# Substitutions in a minibinder against a Spirosoma LytT family response regulator

The target was a two-component system response regulator of the LytT family from Spirosoma, or possibly one domain of it.

Target sequence: MTTIAPLPTSPVHTTDSAVYSPATHRITLFCQNRSIVIASEDIVWLEGSGNYTFIHTRDKRRYLMAKTLKSFEMELSNAPFARIHKSHVVNLAYVKRIAFGMNAFIELAGGKTLTIARRRLTPTRTQYNQHQKVMAN

Starting minibinder sequence: DLEELRKDLIRIITIYRNQTIVATSHFIKKVKENGGKAAEKDLKAFLSVSKKIRDMFESELKEFRKKLKEALQ

Co-folded model of the target and the binder:
């Protein structure tokens, strides 16, 4: 117990990781000897902060992962997620209202409003229109 | 009603605790990887995410106190 071995020479990974399963539409979060499984449909939006991402879920819980927003965006490639800001990825299924004017924003179910960055206006409009077409069919 | 408020408070505190542990543990790991010194980018990221964690926690506590006042009327 008191013997201290040299640190392993293997790369030290981050303490947190997330694994998305496209076949089941679930993301597993690995934190502190525990795993939490979240259906991607329960994720309302993702908020980036440097090398961290907050995961906001519909049950008003939120999780923090030491994983970049870009990395999450790449893994959540199935249809309802849109990058609307350098710091915001939203689940389009939770959009209550969207405005594309001079001060573009999305209002989510529950009242949260998020700014759409100017350079993201066109991609966001396209993704939202495609989402609405799929939902109408 | 008061039992639901107790559960809500536990949820708020648990989220704050868990997010703080993630941020602090990651920052400490980055310092160790950088020879015991905090790189400026890592410190900035840690301070920024820590402020967001605190702001979210304080916002939820404010809402909780409002609910508690309403339940006690």
């Amino acid at each position: 117990m008191t013997t201290i071995a040299p640190l392993p020479t293997s790369p030290v990974h981050t303490t947190d990781s997330a694994v998305y399963s496209p076949a089941t539409h679930r993301i597993t979060l690995f934190c502190q000897n525990r795993s939490i499984v979240i259906a991607s449909e329960d994720i309302v939006w993702l908020e980036g902060s440097g090398n961290y991402t907050f995961i906001h879920t519909r049950d008003k819980r939120r999780y923090l992962m030491a994983k970049t927003l870009k990395s999450f965006e790449m893994e959540l490639s199935n249809a309802p997620f849109a990058r609307i800001h350098k710091s915001h990825v939203v689940n389009l299924a939770y959009v209550k209202r969207i405005a594309f004017g001079m001060n573009a924003f999305i209002e989510l179910a529950g009242g949260k409003t998020l700014t759409i960055a100017r350079r993201r206006l066109t991609p966001t409009r396209t993704q939202y229109n495609q989402h609405q077409k799929v939902m109408a069919n | 009603d008061l039992e639901e408020l107790r559960k809500d408070l536990i949820r708020i505190i648990t989220i704050y605790r868990n997010q703080t542990i993630v941020a602090t543990s990651h920052f400490i790991k980055k310092v160790k990887e950088n020879g015991g010194k905090a790189a400026e980018k890592d410190l900035k990221a840690f301070l920024s995410v820590s402020k967001k964690i605190r702001d979210m926690f304080e916002s939820e506590l404010k809402e909780f106190r409002k609910k508690l006042k309403e339940a006690l009327q």

All structures and binding changes described here were predicted by computation rather than observed in experiments.

## 1. A45D

A45D, in the binder's second helix, was predicted to be strongly beneficial. Alanine had only grazed target Y52, whereas aspartate lay against target G50 and hydrogen-bonded to the backbone and side chain of neighbouring N51. Binder K41 also gained a hydrogen bond to that asparagine. The benefit probably came from engaging a loop that alanine was too short to reach. This variant became the parent sequence.

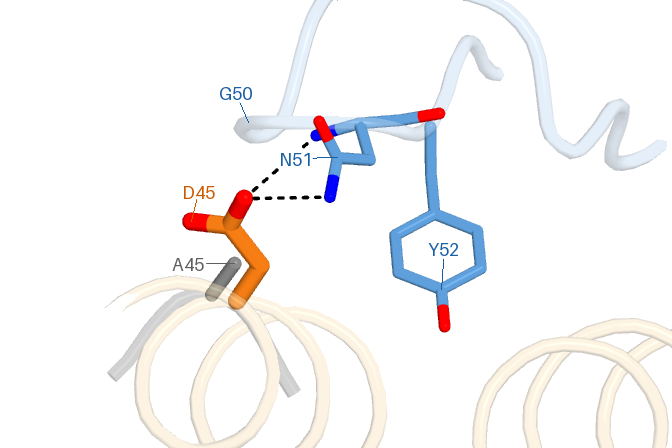
A45D beside target G50, N51 and Y52, with the old side chain in gray, the new one in orange and target residues in blue. These views use one predicted model apiece and draw its polar contacts as dashes; only those that persist from model to model count as bonds in the text.

## 2. V49N

The prediction for V49N, a turn further along the second helix, was strongly deleterious. Like valine, asparagine touched target Y52, F54 and L64, and it added hydrogen bonds to target S49. However, the binder shifted, and its R11 and I15 lost their contacts with target K60, R61 and R62. Asparagine may have fitted this largely hydrophobic surface less well than compact, branched valine. The parent sequence was retained.

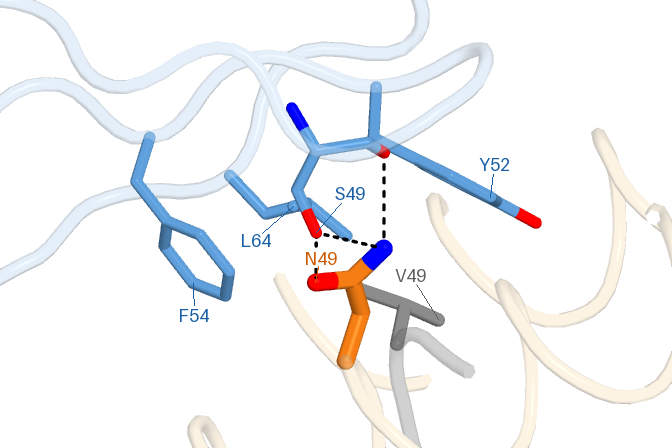
V49N with target S49, Y52, F54 and L64.

## 3. R17Q and Q19R

Together, the first-helix substitutions R17Q and Q19R were predicted to be deleterious. Position 17 had no lasting target contact in either form. Binder Q19 had rested against target F54 and L64; arginine kept the latter, reached target T14 and hydrogen-bonded to the backbone of target R62, bringing like charges close. The binder moved, again losing the contacts of its R11 and I15 with target K60 to R62. Crowding or repulsion at position 19 was a plausible cause, though not an isolated one. Neither substitution was kept.

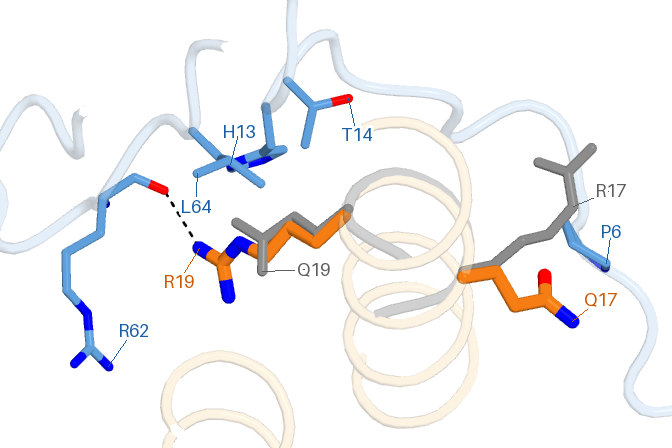
Q19R and R17Q, with the old binder laid onto the new pose, near target P6, H13, T14, R62 and L64.

## 4. R11Q, M56Y and E60D

A variant combining R11Q in the first helix with M56Y and E60D in the second was predicted to be beneficial. Tyrosine preserved methionine's contacts with target F54 and R62, extended to target H56 and hydrogen-bonded to target E47. An aromatic ring tipped with a hydroxyl seemed well matched to these mixed aromatic and charged strand residues. Binder D60 maintained the salt bridge to target R62, while Q11 gave up arginine's hold on target K60. All three substitutions entered the parent sequence, their separate contributions unresolved.

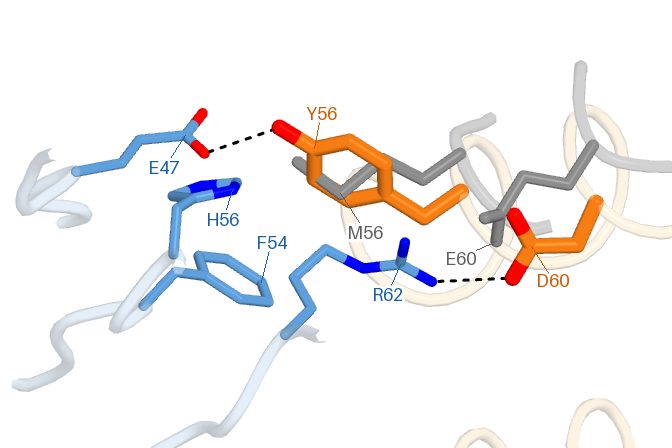
M56Y and E60D with target E47, F54, H56 and R62.

## 5. I21K, Y56M and D60E

Combining I21K with the reversions Y56M and D60E was predicted to be deleterious. In the first helix, lysine lost isoleucine's contact with target Q32. Methionine still met target F54 and R62 but no longer E47 or H56, and glutamate preserved the salt bridge to target R62. The losses at binder positions 21 and 56 were the likelier causes, and the parent sequence stood.

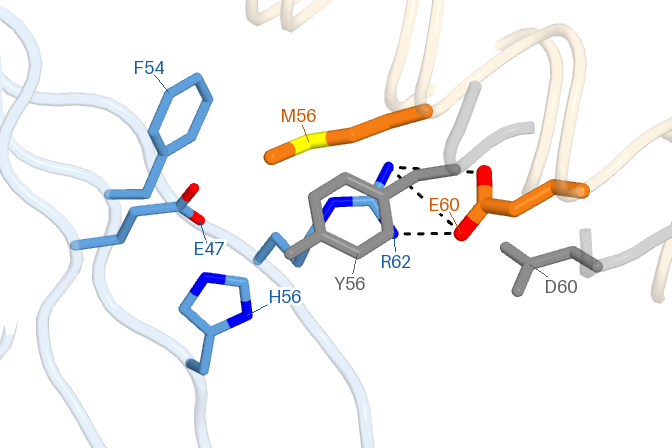
Y56M and D60E beside target E47, F54, H56 and R62.

## 6. N18D and Q19A

The adjacent first-helix substitutions N18D and Q19A were predicted to be beneficial. Aspartate stayed against target C31 and added a salt bridge to target R34, which neutral asparagine could not form. Alanine surrendered a hydrogen bond to the backbone of target R62 but still touched target L64. Nearby, binder D8 gained a salt bridge and Q11 a hydrogen bond to target R61, although the second helix lost some contact with target S49 and N51. The new charge pair, the smaller side chain or both may have seated the first helix better. Both substitutions were carried forward.

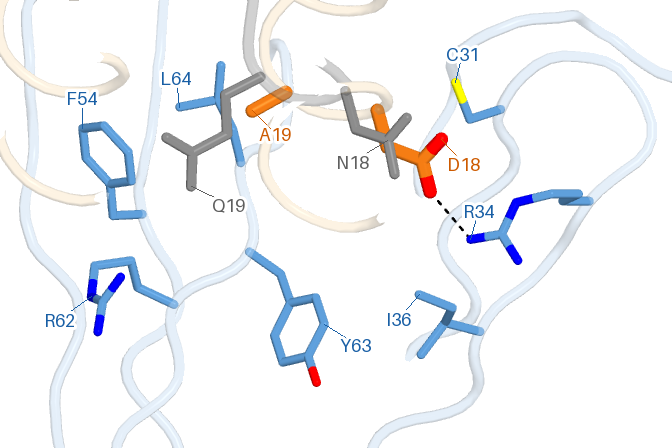
Q19A and N18D among target C31, R34, I36, F54, R62, Y63 and L64.

## 7. I15L, A23I and D45G

A deleterious effect was predicted for I15L, A23I and D45G together. Leucine reproduced the contacts of binder I15 with target R61 and Y63. Isoleucine at position 23 still touched target Y52 but lost the backbone hydrogen bond to it. Glycine abandoned target G50 and N51, and binder D42 also let go of that asparagine. Lost loop contact, glycine's low helix propensity or extra bulk at position 23 could each have contributed. The variant was discarded.

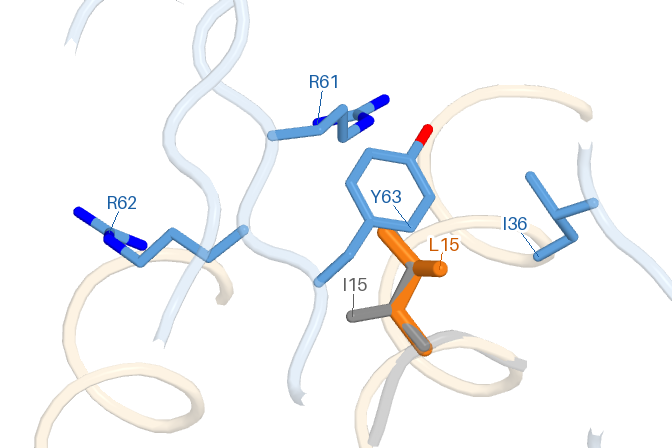
I15L with target I36, R61, R62 and Y63.

## 8. D8E

D8E, early in the first helix, was predicted to be neutral. Either acid formed a salt bridge with target R61, whose flexible side chain presumably accommodated the extra length. Binder Q11 lost a hydrogen bond to target Y63 at no evident cost. The parent sequence kept D8.

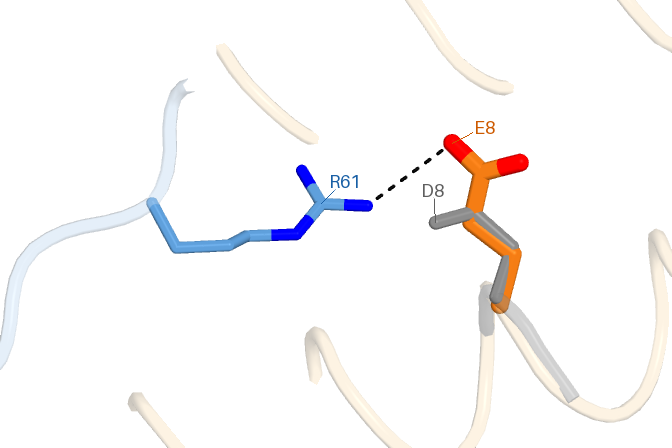
D8E opposite target R61.

## 9. D8E and Y16Q

Pairing D8E with Y16Q also gave a neutral prediction. The salt bridge to target R61 persisted, and neither tyrosine nor glutamine at binder position 16 held a consistent target contact, suggesting that the ring mattered little to this interface. Neither substitution was adopted.

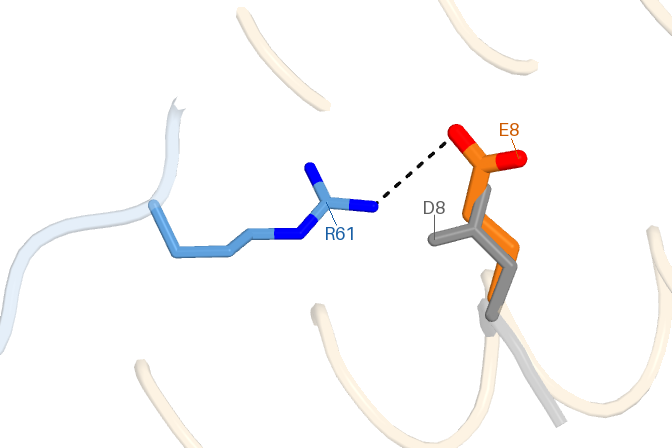
D8E, in the variant also carrying Y16Q, with target R61.

## 10. A19E and D45S

A19E with D45S was predicted to be deleterious. Glutamate reached target F54 and formed a salt bridge with target R62, but binder D8 and I15 lost their contacts with target R61, and Q11 its hydrogen bond to target Y63. Serine kept the hydrogen bond to the backbone of target N51 while losing adjacent G50. The new salt bridge may have come at the expense of the first helix's other contacts, or serine may have covered the loop too thinly. The parent sequence was unchanged.

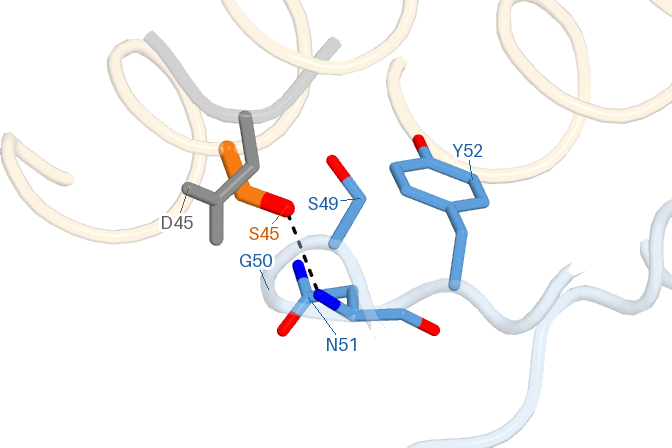
D45S near target S49, G50, N51 and Y52.

## 11. D45I

On its own, D45I was predicted to be neutral. Isoleucine lay against target G50 and Y52, while the hydrogen bonds from binder positions 42 and 45 to target N51 disappeared. Nonpolar contact apparently compensated, which implied that the earlier gain over alanine did not require a negative charge. Aspartate remained in the parent sequence.

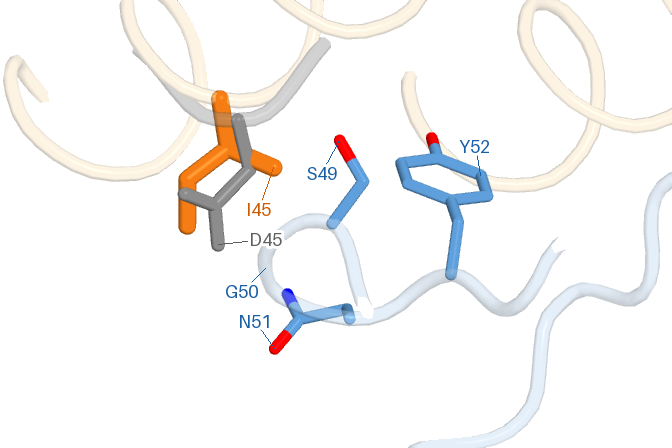
D45I near target S49, G50, N51 and Y52.

## 12. D42Y, F46L and I53V

The second-helix substitutions D42Y, F46L and I53V were jointly predicted to be neutral. Tyrosine exchanged a hydrogen bond to target N51 for packing against it, position 46 stayed at the fringe of target Y52, and valine met target F54 as isoleucine had. Each position thus kept its partner, which may explain the tolerance. None was carried forward.

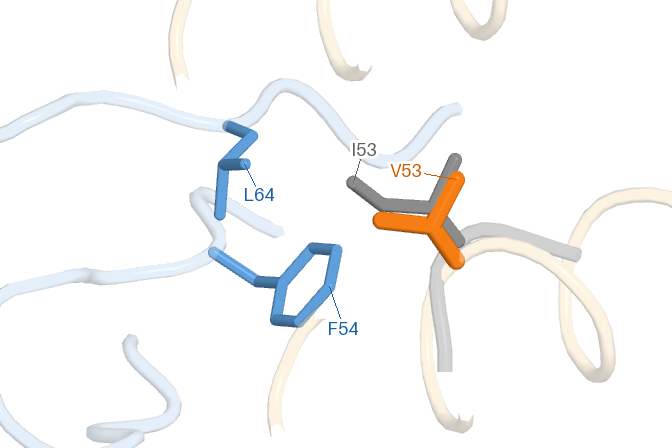
I53V with target F54 and L64.

## 13. D45Q and Y56M

D45Q combined with Y56M was predicted to be strongly deleterious. Glutamine still touched target G50 and hydrogen-bonded to N51, but methionine lost tyrosine's hydrogen bond to target E47 and its contact with target H56. Binder D42 and V22 also parted from target N51 and D16, respectively. The result again suggested that tyrosine mattered, although the contacts did not fully explain so large an effect and glutamine may have shared in it. The variant was rejected.

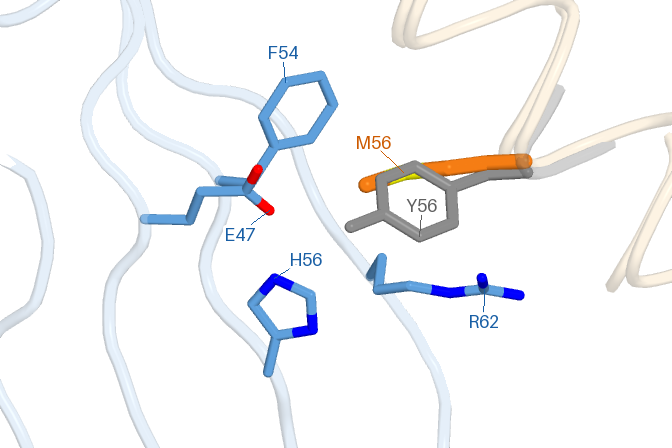
Y56M against target E47, F54, H56 and R62.

## 14. I21T, H26L and S48G

The computed effect of I21T, H26L and S48G was neutral. Threonine, branched like isoleucine, preserved the contacts with target C31 and Q32. Leucine kept histidine's contacts with target Y52 and A66 and added N51, while binder position 48 only brushed target S49 in either form. Shape seemed to count for more than polarity at the two first-helix sites. The parent sequence was retained.

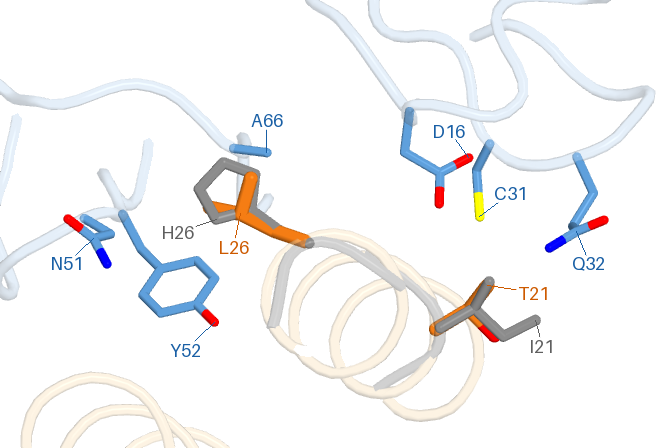
H26L and I21T with target D16, C31, Q32, N51, Y52 and A66.

## 15. D60S

D60S, late in the second helix, was predicted to be neutral. Serine replaced the salt bridge to target R62 with a hydrogen bond, so a charge appeared unnecessary here. Surface salt bridges often contribute little because water competes for both partners. The substitution was not kept.

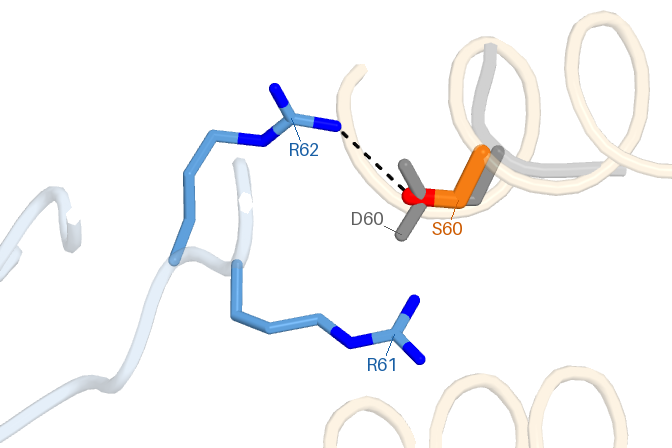
D60S beside target R61 and R62.

## 16. V49T

For V49T, the prediction was neutral. Threonine retained the contacts with target Y52, F54 and L64 and hydrogen-bonded to target S49. Asparagine had made the same bonds in an earlier parent sequence yet fared far worse, so the difference probably lay in shape: threonine shares valine's size and beta branching. Valine stayed in place.

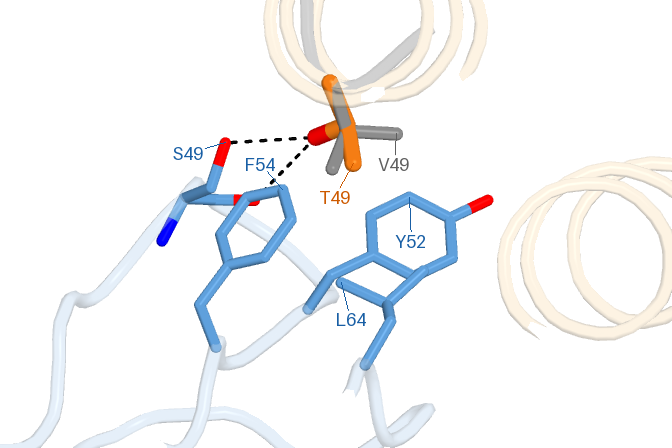
V49T with target S49, Y52, F54 and L64.

## 17. K41L

K41L, near the start of the second helix, was predicted to be neutral. By this stage lysine only skimmed target N51, and leucine made no persistent contact, so there was probably little to lose. Elsewhere, binder Y16 gained a hydrogen bond to target R62 and binder Y56 lost contact with target H56. The parent sequence kept lysine.

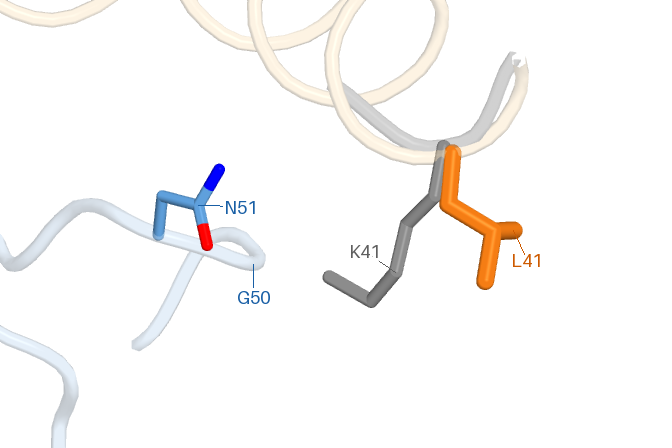
K41L near target G50 and N51.

## 18. S25N, D42S and Y56V

The variant carrying S25N, D42S and Y56V was predicted to be deleterious. Position 25 lost a marginal contact with target D16, and serine at 42 lost the hydrogen bond to target N51. Valine reached only target R62, giving up E47, F54 and H56. Since the bond from binder D42 had also vanished in neutral variants, the loss of tyrosine was the likeliest cause, though it was not tested alone. All three substitutions were dropped.

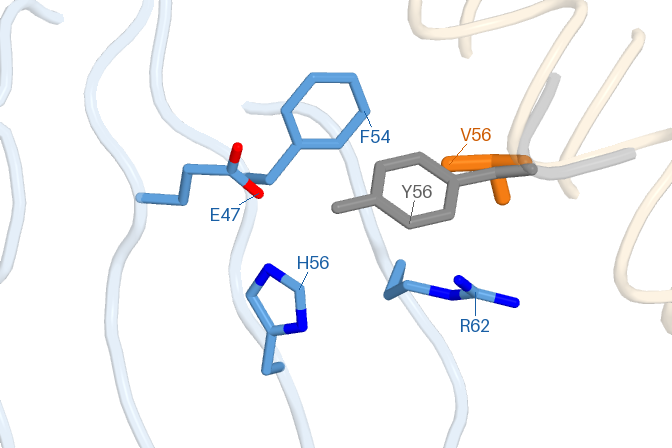
Y56V with target E47, F54, H56 and R62.

## 19. I12M, D18N and A71L

Taken together, I12M, D18N and A71L were predicted to be neutral. Methionine loosened the contact with target R61, and position 71 had no regular partner on the target. Asparagine remained against target C31 but lost the salt bridge to target R34, while an unfavorable approach of binder R17 to that arginine also disappeared. These changes may have offset each other, or the salt bridge may have mattered little in variant 6. The parent sequence was kept.

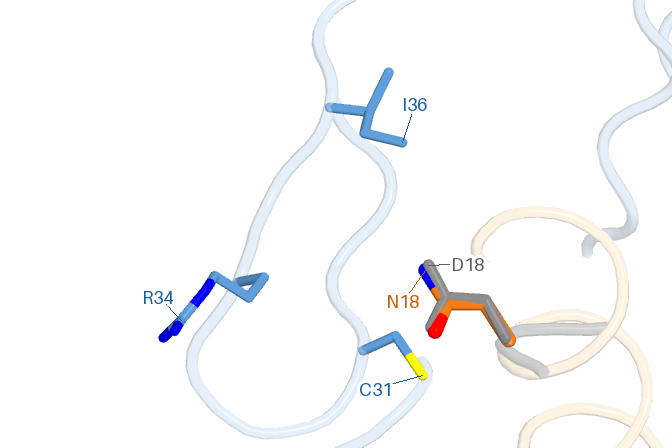
D18N with target C31, R34 and I36.

## The resulting design

The best design was variant 6, which carried R11Q, N18D, Q19A, A45D, M56Y and E60D. Relative to the starting sequence, this set was predicted to be strongly beneficial, and the interface was modelled with confidence.

Final sequence: DLEELRKDLIQIITIYRDATIVATSHFIKKVKENGGKAAEKDLKDFLSVSKKIRDYFESDLKEFRKKLKEALQ

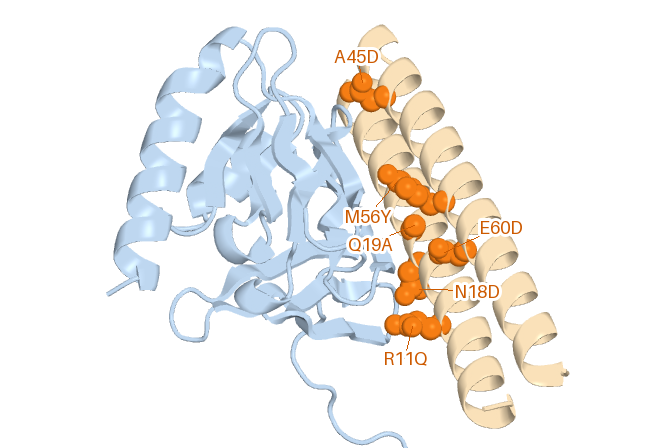
The whole final complex, with the target in pale blue, the binder in pale orange and side chains that differ from the start as orange spheres.

## What the target wanted from a binder

The predictions favored a compact hydrophobic centre, with binder A19, V22, A23, V49 and I53 covering target Y52, F54 and L64. Position 49 suited a small beta-branched residue, either valine or threonine. The clearest single gain came at position 45, where the target loop around G50 could be engaged about equally well by aspartate's hydrogen bonding or isoleucine's packing. Tyrosine appeared best at position 56, spanning target E47, F54, H56 and R62, although it was always changed alongside other residues.

Around this centre, binder D8, D18 and D60 paired with target R61, R34 and R62, respectively, and binder K52 with target E47, while binder Q11 and I15 met target R61 and Y63. This rim was fairly tolerant, accepting glutamate at 8, serine at 60 and, in combination, asparagine at 18.

The predictions argued against asparagine at 49 and, on the evidence of combined substitutions, against long charged residues at 19, glycine or serine at 45, and methionine or valine at 56. Added hydrogen bonds or salt bridges were not favored in variants where the first helix lost its packing against target R61.